Substitutions in an antibody Fv modelled against integration host factor subunit beta

The target is bacterial integration host factor subunit beta: MIETPKKKPEVPKSVLIKRIADKETRLPNKVVAEVVTEMLNHVVGTLARGEHMEVRGFGSLKLRHRARRCARNPKTGEPVEMDCKCVPHFKPGKGLREAVK

The starting Fv, numbered sequentially along its heavy (H:) and light (L:) chains, is: VH: EVKLQESGPSLVKPSQTLSLTCSVTGDSITNGGWSWIRQFPGNRLEYMGFVAKDGRTGYNPSLKSRISITRDTSKNQYYLDLNSVTTEDTAVYYCANSRLVYWGQGTTVTVSS VL: DIELTQSPATLSVTPGNSVSISCRASQSLELDEDINSLFWYQQKSHESPRLLIKYATDLESGIPSRFSGSGSGTDFTLSINSVETEDLAVYFCQQSYSFPLTFGGGTKLEIK

The two are predicted to dock like this:
């Protein structure tokens, strides 16, 4: 057997908070954690209102409205759009695309 | 490797200002934040305050009217001034980086008449 | 200010045995799921403190694996598995949850 590839490390929210806290010298750890959490909450809130979020050099976030699939009404046979599904969509900016090449 | 070294007087009279210097080698002091901590007889540690990467300061409220932390980026040094000292300020004084990973050796300061 | 209460104040142990040191915070130090702003230091006689454990559980680089940290919220433990004679020191917990940063009163580990 050839060695299996080593899994790439994931960076959960907790690791992100630690990394920022380790670099931020003016803020107690509590404030760093609150800011990270609040930024993420604002992303959610912005998208939930149907608004766009844009961070220059990083990317943009918006909702896309997609019908999940058509189904038919069992009584009439007519097509029925079951549920319109909203999904978040991230469009990477130039800076991010170039940094990861 | 980052190294810190405290210097200054070992004896200060009551009501005077205690002034200490921390010399930093192995990194520029503009790349991070820097702290002062003191340790009283009996081992109790007290965080005194910091100067941040951008030059802003924060002080322990227990000391805020008496303490000043400054830096000189050209000498790669930062400083502690503690005004109006009393015998209760007798302690070992440490400089350290803001995350308290790199510490100096500590310098003993006695406040006595 | 967040008070950190350590116990016991003094602990005597025979080399090879294991010990635990307790630190209780006056309020929760939890930053988010499973991360706590609690740090452990070792201070040997006539030396400055040495960081052992970050964020309650993360072993600092270069620290022997016989040291470990556990706990969350308000209750934290430093464990030393198979104590060695070089572990003679005072041990402190420290919080960076809120300003000012504060330290526990210390636990003196004596070797019999």
């Amino acid at each position: 057997m050839i060695e299996t590839p080593k899994k790439k490390p994931e960076v959960p929210k907790s690791v992100l908070i630690k990394r920022i806290a380790d670099k931020e010298t003016r803020l107690p750890n509590k404030v760093v954690a609150e800011v990270v959490t609040e930024m993420l909450n604002h992303v959610v809130g912005t998208l939930a209102r149907g608004e766009h979020m844009e961070v220059r050099g990083f990317g943009s976030l918006k909702l896309r409205h997609r019908a999940r699939r058509c189904a038919r009404n069992p009584k009439t046979g007519e097509p029925v759009e079951m549920d319109c599904k909203c999904v978040p969509h991230f469009k990477p900016g130039k800076g991010l695309r170039e940094a990861v090449k | 490797e980052v190294k810190l070294q405290e210097s200054g007087p070992s004896l200060v009279k009551p009501s005077q200002t205690l002034s200490l210097t921390c010399s930093v080698t192995g990194d520029s002091i503009t790349n991070g934040g820097w702290s002062w901590i003191r340790q009283f007889p009996g081992n109790r540690l007290e965080y005194m305050g910091f100067v941040a990467k951008d030059g802003r300061t924060g002080y322990n409220p227990s000391l805020k009217s008496r303490i000043s932390i400054t830096r000189d980026t050209s000498k790669n040094q930062y400083y502690l001034d503690l005004n109006s000292v009393t015998t209760e300020d007798t302690a070992v004084y440490y400089c350290a980086n803001s995350r308290l990973v790199y510490w100096g050796q500590g310098t003993t300061v006695t406040v006595s008449s | 200010d967040i008070e950190l209460t350590q116990s016991p104040a003094t602990l005597s142990v025979t080399p090879g045995n294991s010990v635990s040191i307790s630190c209780r915070a006056s309020q929760s130090l939890e930053l988010d799921e499973d991360i706590n702003s609690l740090f452990w230091y070792q201070q040997k006689s006539h030396e400055s403190p040495r960081l052992l454990i970050k964020y309650a559980t993360d072993l600092e680089s270069g620290i022997p694996s016989r040291f470990s940290g556990s706990g969350s919220g308000t209750d934290f433990t430093l464990s030393i598995n198979s104590v060695e004679t070089e572990d003679l020191a005072v041990y402190f917990c420290q919080q960076s949850y809120s300003f000012p940063l504060t330290f526990g009163g210390g636990t003196k580990l004596e070797i019999k």

All structures and binding effects described here are computed predictions, not experimental measurements.

The first mutant is H:R99→K/L:Y97→V. H:R99, in CDR-H3, packs against target D22 (target residues carry no prefix), while L:Y97, in CDR-L3, lies against K30 and shares a main-chain hydrogen bond with it. Predicted affinity decreases sharply, and the starting sequence remains the parent. No reliable bound structure emerges, so either substitution could be responsible.

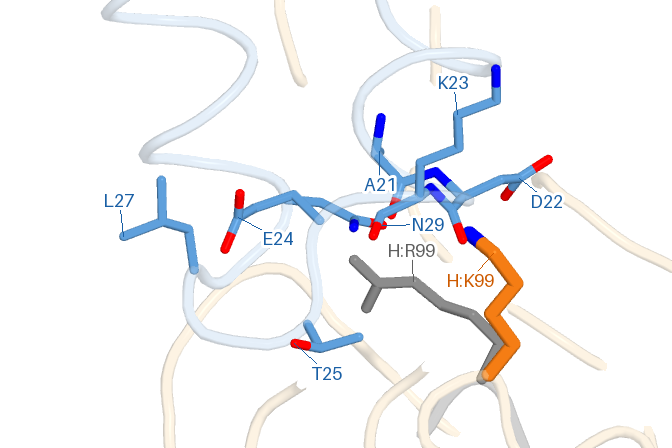
H:R99→K laid onto the parent's pose near A21, D22 and E24, with the old side chain gray, the new one orange and target residues blue. Here and below, any dashes link polar atoms that lie close in one sampled model; the text goes by what most predictions agree on, which may be fewer bonds.

In CDR-H2, H:D54 forms a salt bridge with R26 in a target loop. The substitution H:D54→Q leaves predicted affinity essentially unchanged and is not retained. Glutamine only grazes T25 and R26, suggesting that the salt bridge contributes little in this setting.

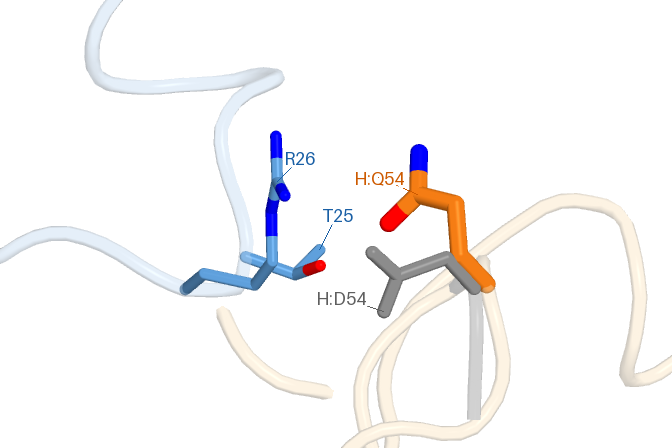
H:D54→Q beside T25 and R26.

H:F50→W/H:R56→Y alters two CDR-H2 residues that pack against R26, with H:R56 bringing like charges together. Predicted affinity increases, and this mutant becomes the parent sequence. Both new rings pack against R26, and tryptophan hydrogen-bonds to the T25 backbone, although H:S98 loses its packing on T25. Exchanging a repelling charge for an aromatic face plausibly suits the target arginine, but the two effects are not separated.

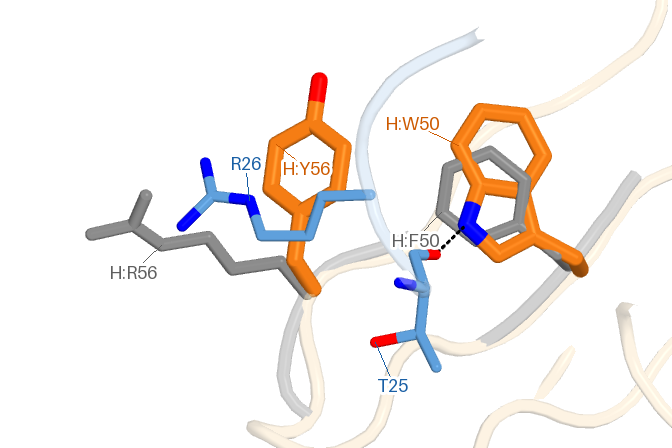
H:F50→W/H:R56→Y with T25 and R26.

H:Y56→Q/L:Y55→H replaces the tyrosine against R26 and a CDR-L2 tyrosine that packs against K18 and D22, hydrogen-bonding to the latter. The pair is predicted to be severely damaging and is discarded. There is no dependable model of the complex, though smaller, more polar side chains may cover these sites less well.

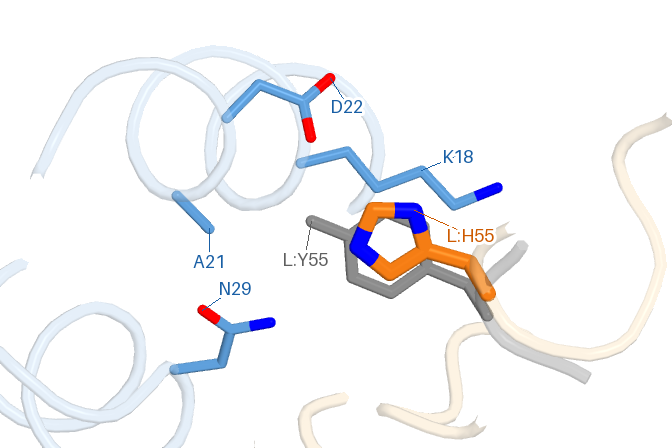
L:Y55→H near K18, A21, D22 and N29.

In L:D58→F/L:S96→G/L:S98→G, the aspartate being replaced pairs with K18, L:S96 makes a main-chain hydrogen bond with N29, and L:S98 skims P28. Predicted affinity decreases steeply, so the parent stands. The binding mode is unresolved. Glycines might loosen CDR-L3, and phenylalanine cannot form a salt bridge, but neither explanation is established.

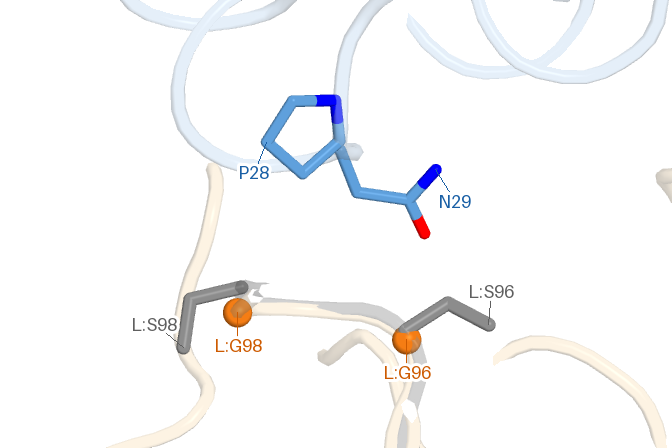
L:S96→G/L:S98→G laid onto the parent's pose near P28 and N29.

L:F39→L/L:S96→T changes a CDR-L1 residue at the fringe of N29 and the serine bonded to its backbone. The mutant is predicted to be tolerated, without displacing the parent. Threonine keeps the main-chain bond and adds a hydrogen bond to N29, while H:R99 gains bonds to N29 and the A21 backbone. Leucine makes no persistent contact, and L:S37 stops packing against N29. Extra hydrogen bonds need not yield a net gain.

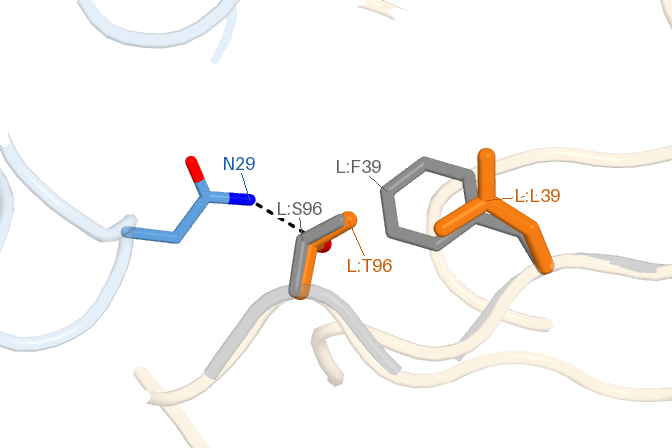
L:F39→L/L:S96→T around N29.

H:W50→F/L:Y55→F/L:Y97→V involves the aromatic residues contacting T25 and R26, K18 and D22, and K30, respectively. Predicted affinity decreases, and the mutant is dropped. It yields no trustworthy pose, but shares L:Y97→V with the first mutant, raising the possibility that valine is too short to cover K30.

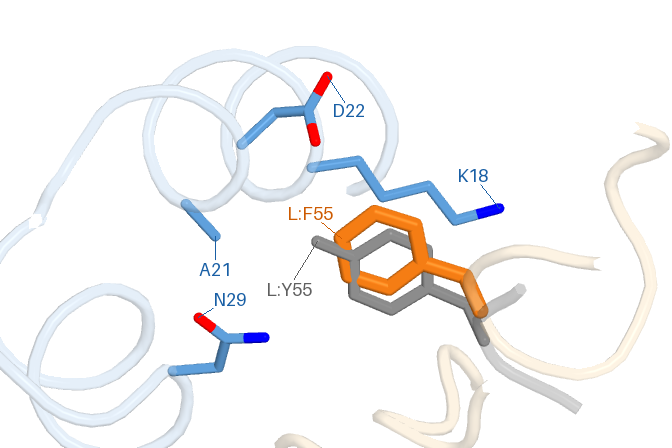
L:Y55→F near K18, A21, D22 and N29.

H:R99→K, now made alone, replaces the arginine resting against D22. The substitution is predicted to be advantageous and enters the parent sequence. Lysine keeps that packing and hydrogen-bonds to the backbone of A21 and E24, while L:S37 loses its packing against N29. Its compact ammonium group probably fits the carbonyls at the end of this helix better than arginine's broad guanidinium. This casts further suspicion on L:Y97→V in the first mutant, although the background differs.

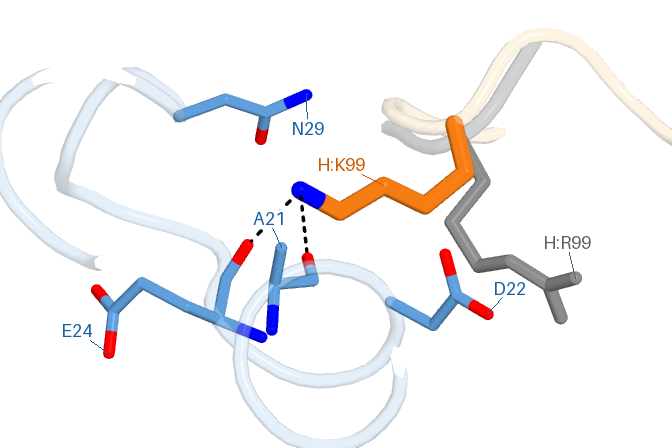
H:R99→K among A21, D22, E24 and N29.

H:K99→N/L:S98→M/L:L101→A changes that lysine and two CDR-L3 residues, L:S98 at the edge of P28 and L:L101 with no lasting target contact. A large decrease in predicted affinity rules the mutant out. Asparagine bonds to the D22 backbone instead of A21 and E24, methionine merely brushes P28 and K30, and alanine remains out of contact. H:W50, H:A52 and H:K53 also lose contacts with T25. A short, neutral residue may anchor the loop poorly, though the light-chain substitutions could contribute.

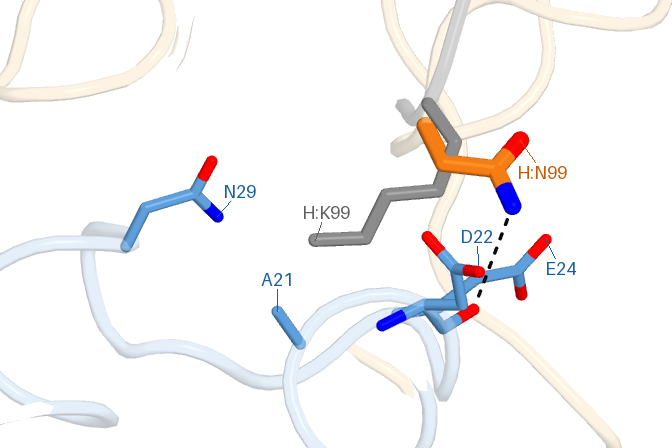
H:K99→N among A21, D22, E24 and N29.

In H:W50→F/L:I35→L/L:F99→N, the outgoing tryptophan contacts R26 and the T25 backbone, the CDR-L1 isoleucine lies against helical S14, I17 and K18, and the CDR-L3 phenylalanine scarcely reaches P28. Predicted affinity increases, giving a new parent sequence. H:F50 still packs against R26 without the hydrogen bond, leucine covers the same helical patch, and asparagine settles against P28. A better light-chain fit is plausible, but no single substitution can be credited.

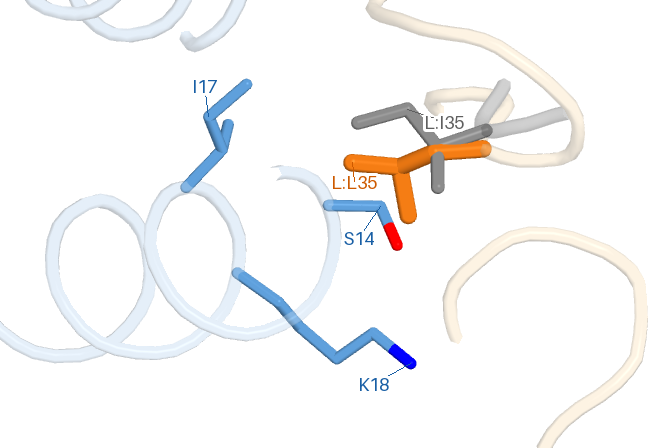
L:I35→L against S14, I17 and K18.

L:S96→H/L:Y97→W replaces the residues making main-chain bonds to N29 and K30, the tyrosine also packing against K30. Predicted affinity holds steady, and the parent is kept. Both bonds survive, histidine meets P28, and tryptophan and L:L31 pack against K30. Backbone pairing can apparently accommodate these larger side chains.

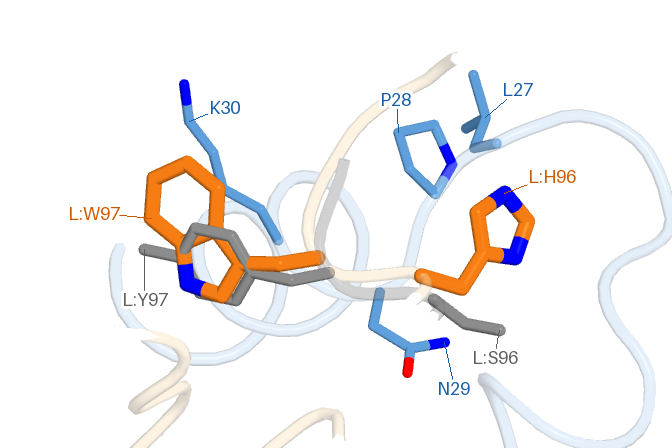
L:S96→H/L:Y97→W along P28, N29 and K30.

H:G33→L/H:Y56→R/L:L35→P alters a CDR-H1 glycine bordering T25, the tyrosine against R26 and the leucine on the S14, I17 and K18 patch. The combination is predicted to be highly damaging and is rejected. No credible pose is available to explain this, but arginine could restore repulsion with R26, and proline could distort CDR-L1.

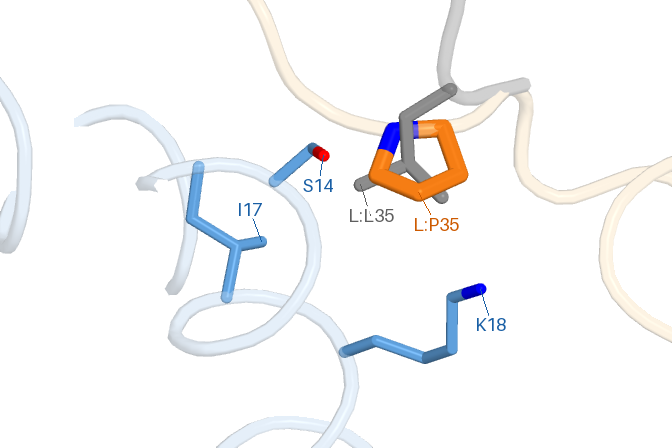
L:L35→P laid onto the parent's pose near S14, I17 and K18.

L:D32→L/L:E33→L/L:D58→G removes acidic side chains. L:D32 packs against K13 and I17 and forms a salt bridge with K13, L:E33 grazes S14, and L:D58 pairs with K18. Predicted affinity decreases, leaving the parent in place. L:L32 packs against K13 and S14, and L:L31 reaches K30, but positions L:33 and L:58 make no stable contact. The added packing probably cannot compensate for lost charge complementarity with the helix's lysines.

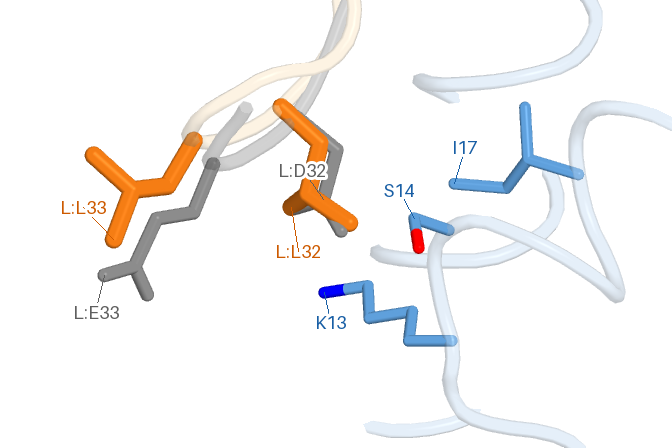
L:D32→L/L:E33→L beside K13, S14 and I17.

H:A52→M/H:Y56→T changes an alanine tucked against T25 and R26 and the tyrosine flanking R26. This mutant is predicted to be damaging and is not kept. Methionine retains the alanine's contacts, but threonine disengages, H:F50 leaves R26, and H:K53 loses both packing and its backbone bond with T25. Crowding at H:52, loss of the ring at H:56, or both may unseat the target loop.

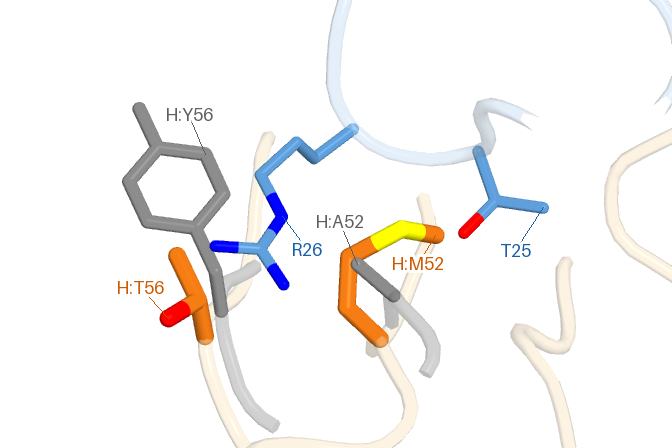
H:A52→M/H:Y56→T with T25 and R26.

H:S98→T/L:Y55→F alters a CDR-H3 serine on the margin of T25 and the tyrosine contacting K18 and D22. The pair is predicted to be tolerated, and the parent is unchanged. Threonine remains peripheral, while phenylalanine keeps K18 but loses D22. The tyrosine's hydrogen bond therefore appears dispensable here.

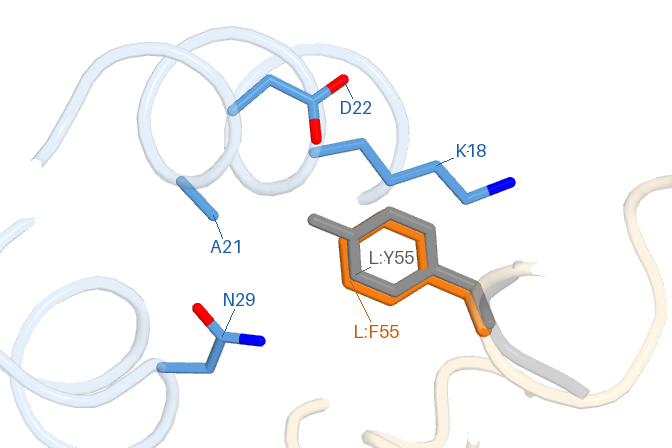
L:Y55→F near K18, A21, D22 and N29.

H:G33→R/H:Y56→G/L:S96→T replaces the glycine near T25, the tyrosine against R26 and the serine paired with N29. Predicted affinity decreases, and the mutant is set aside. Arginine packs against T25 and threonine again adds a bond to N29, but glycine hardly reaches R26. Also lost are the H:K53 bond to T25, the H:K99 bond to E24 and a salt bridge between framework L:K54 and D22. Since L:S96→T appeared in a tolerated mutant, the heavy-chain substitutions are the likelier cause.

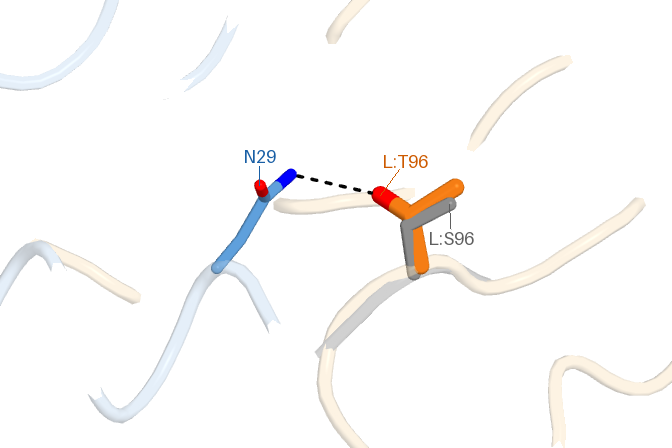
L:S96→T beside N29.

H:F50→H/L:D58→N changes the phenylalanine against R26 and the aspartate paired with K18. Predicted affinity is about the same, so the parent is retained. Histidine trades R26 packing for a hydrogen bond to the T25 backbone, asparagine only brushes K18, and L:D32 no longer packs against K13. The new bond may offset these losses, or the lost contacts may matter little.

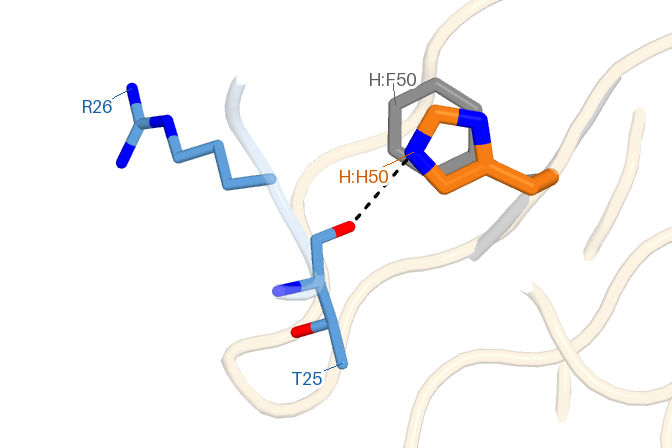
H:F50→H/L:D58→N, showing the histidine site beside T25 and R26.

The best design carries H:R56→Y/H:R99→K/L:I35→L/L:F99→N, with H:F50 restored. Its predicted affinity is far higher than that of the starting Fv, and its modelled interface is moderately confident.

Its sequence is: VH: EVKLQESGPSLVKPSQTLSLTCSVTGDSITNGGWSWIRQFPGNRLEYMGFVAKDGYTGYNPSLKSRISITRDTSKNQYYLDLNSVTTEDTAVYYCANSKLVYWGQGTTVTVSS VL: DIELTQSPATLSVTPGNSVSISCRASQSLELDEDLNSLFWYQQKSHESPRLLIKYATDLESGIPSRFSGSGSGTDFTLSINSVETEDLAVYFCQQSYSNPLTFGGGTKLEIK

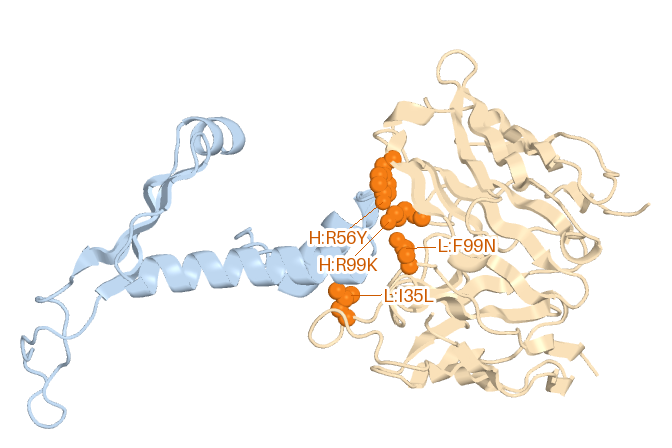
The final complex, with the target pale blue, the binder pale orange and side chains that differ from the start as orange spheres.

The predictions favor a binder that grips the target's E24 to P28 loop and both flanking helices. The clearest preference is for lysine at H:99, reaching the backbone of A21 and E24. R26 appears to suit an aromatic neighbor at H:56, since every mutant removing that tyrosine fares worse, though always with other substitutions. Position H:50 accepts phenylalanine, tryptophan or histidine, and alanine at H:52 is compatible with the H:K53 backbone bond to T25.

On the light chain, the predictions favor an aliphatic residue at L:35 over S14, I17 and K18, an aromatic ring at L:55, and some acidic character facing the helix's lysines, notably L:D32 opposite K13. CDR-L3 pairs with the backbone of N29 and K30, with a large aromatic residue at L:97 and asparagine at L:99 against P28. The H:D54 and L:D58 salt bridges each appear replaceable. Features to avoid, inferred from combined substitutions, are positive charge or a small residue at H:56, bulk at H:33 or H:52, valine at L:97, proline at L:35, paired glycines in CDR-L3 and wholesale removal of the light chain's acidic contacts.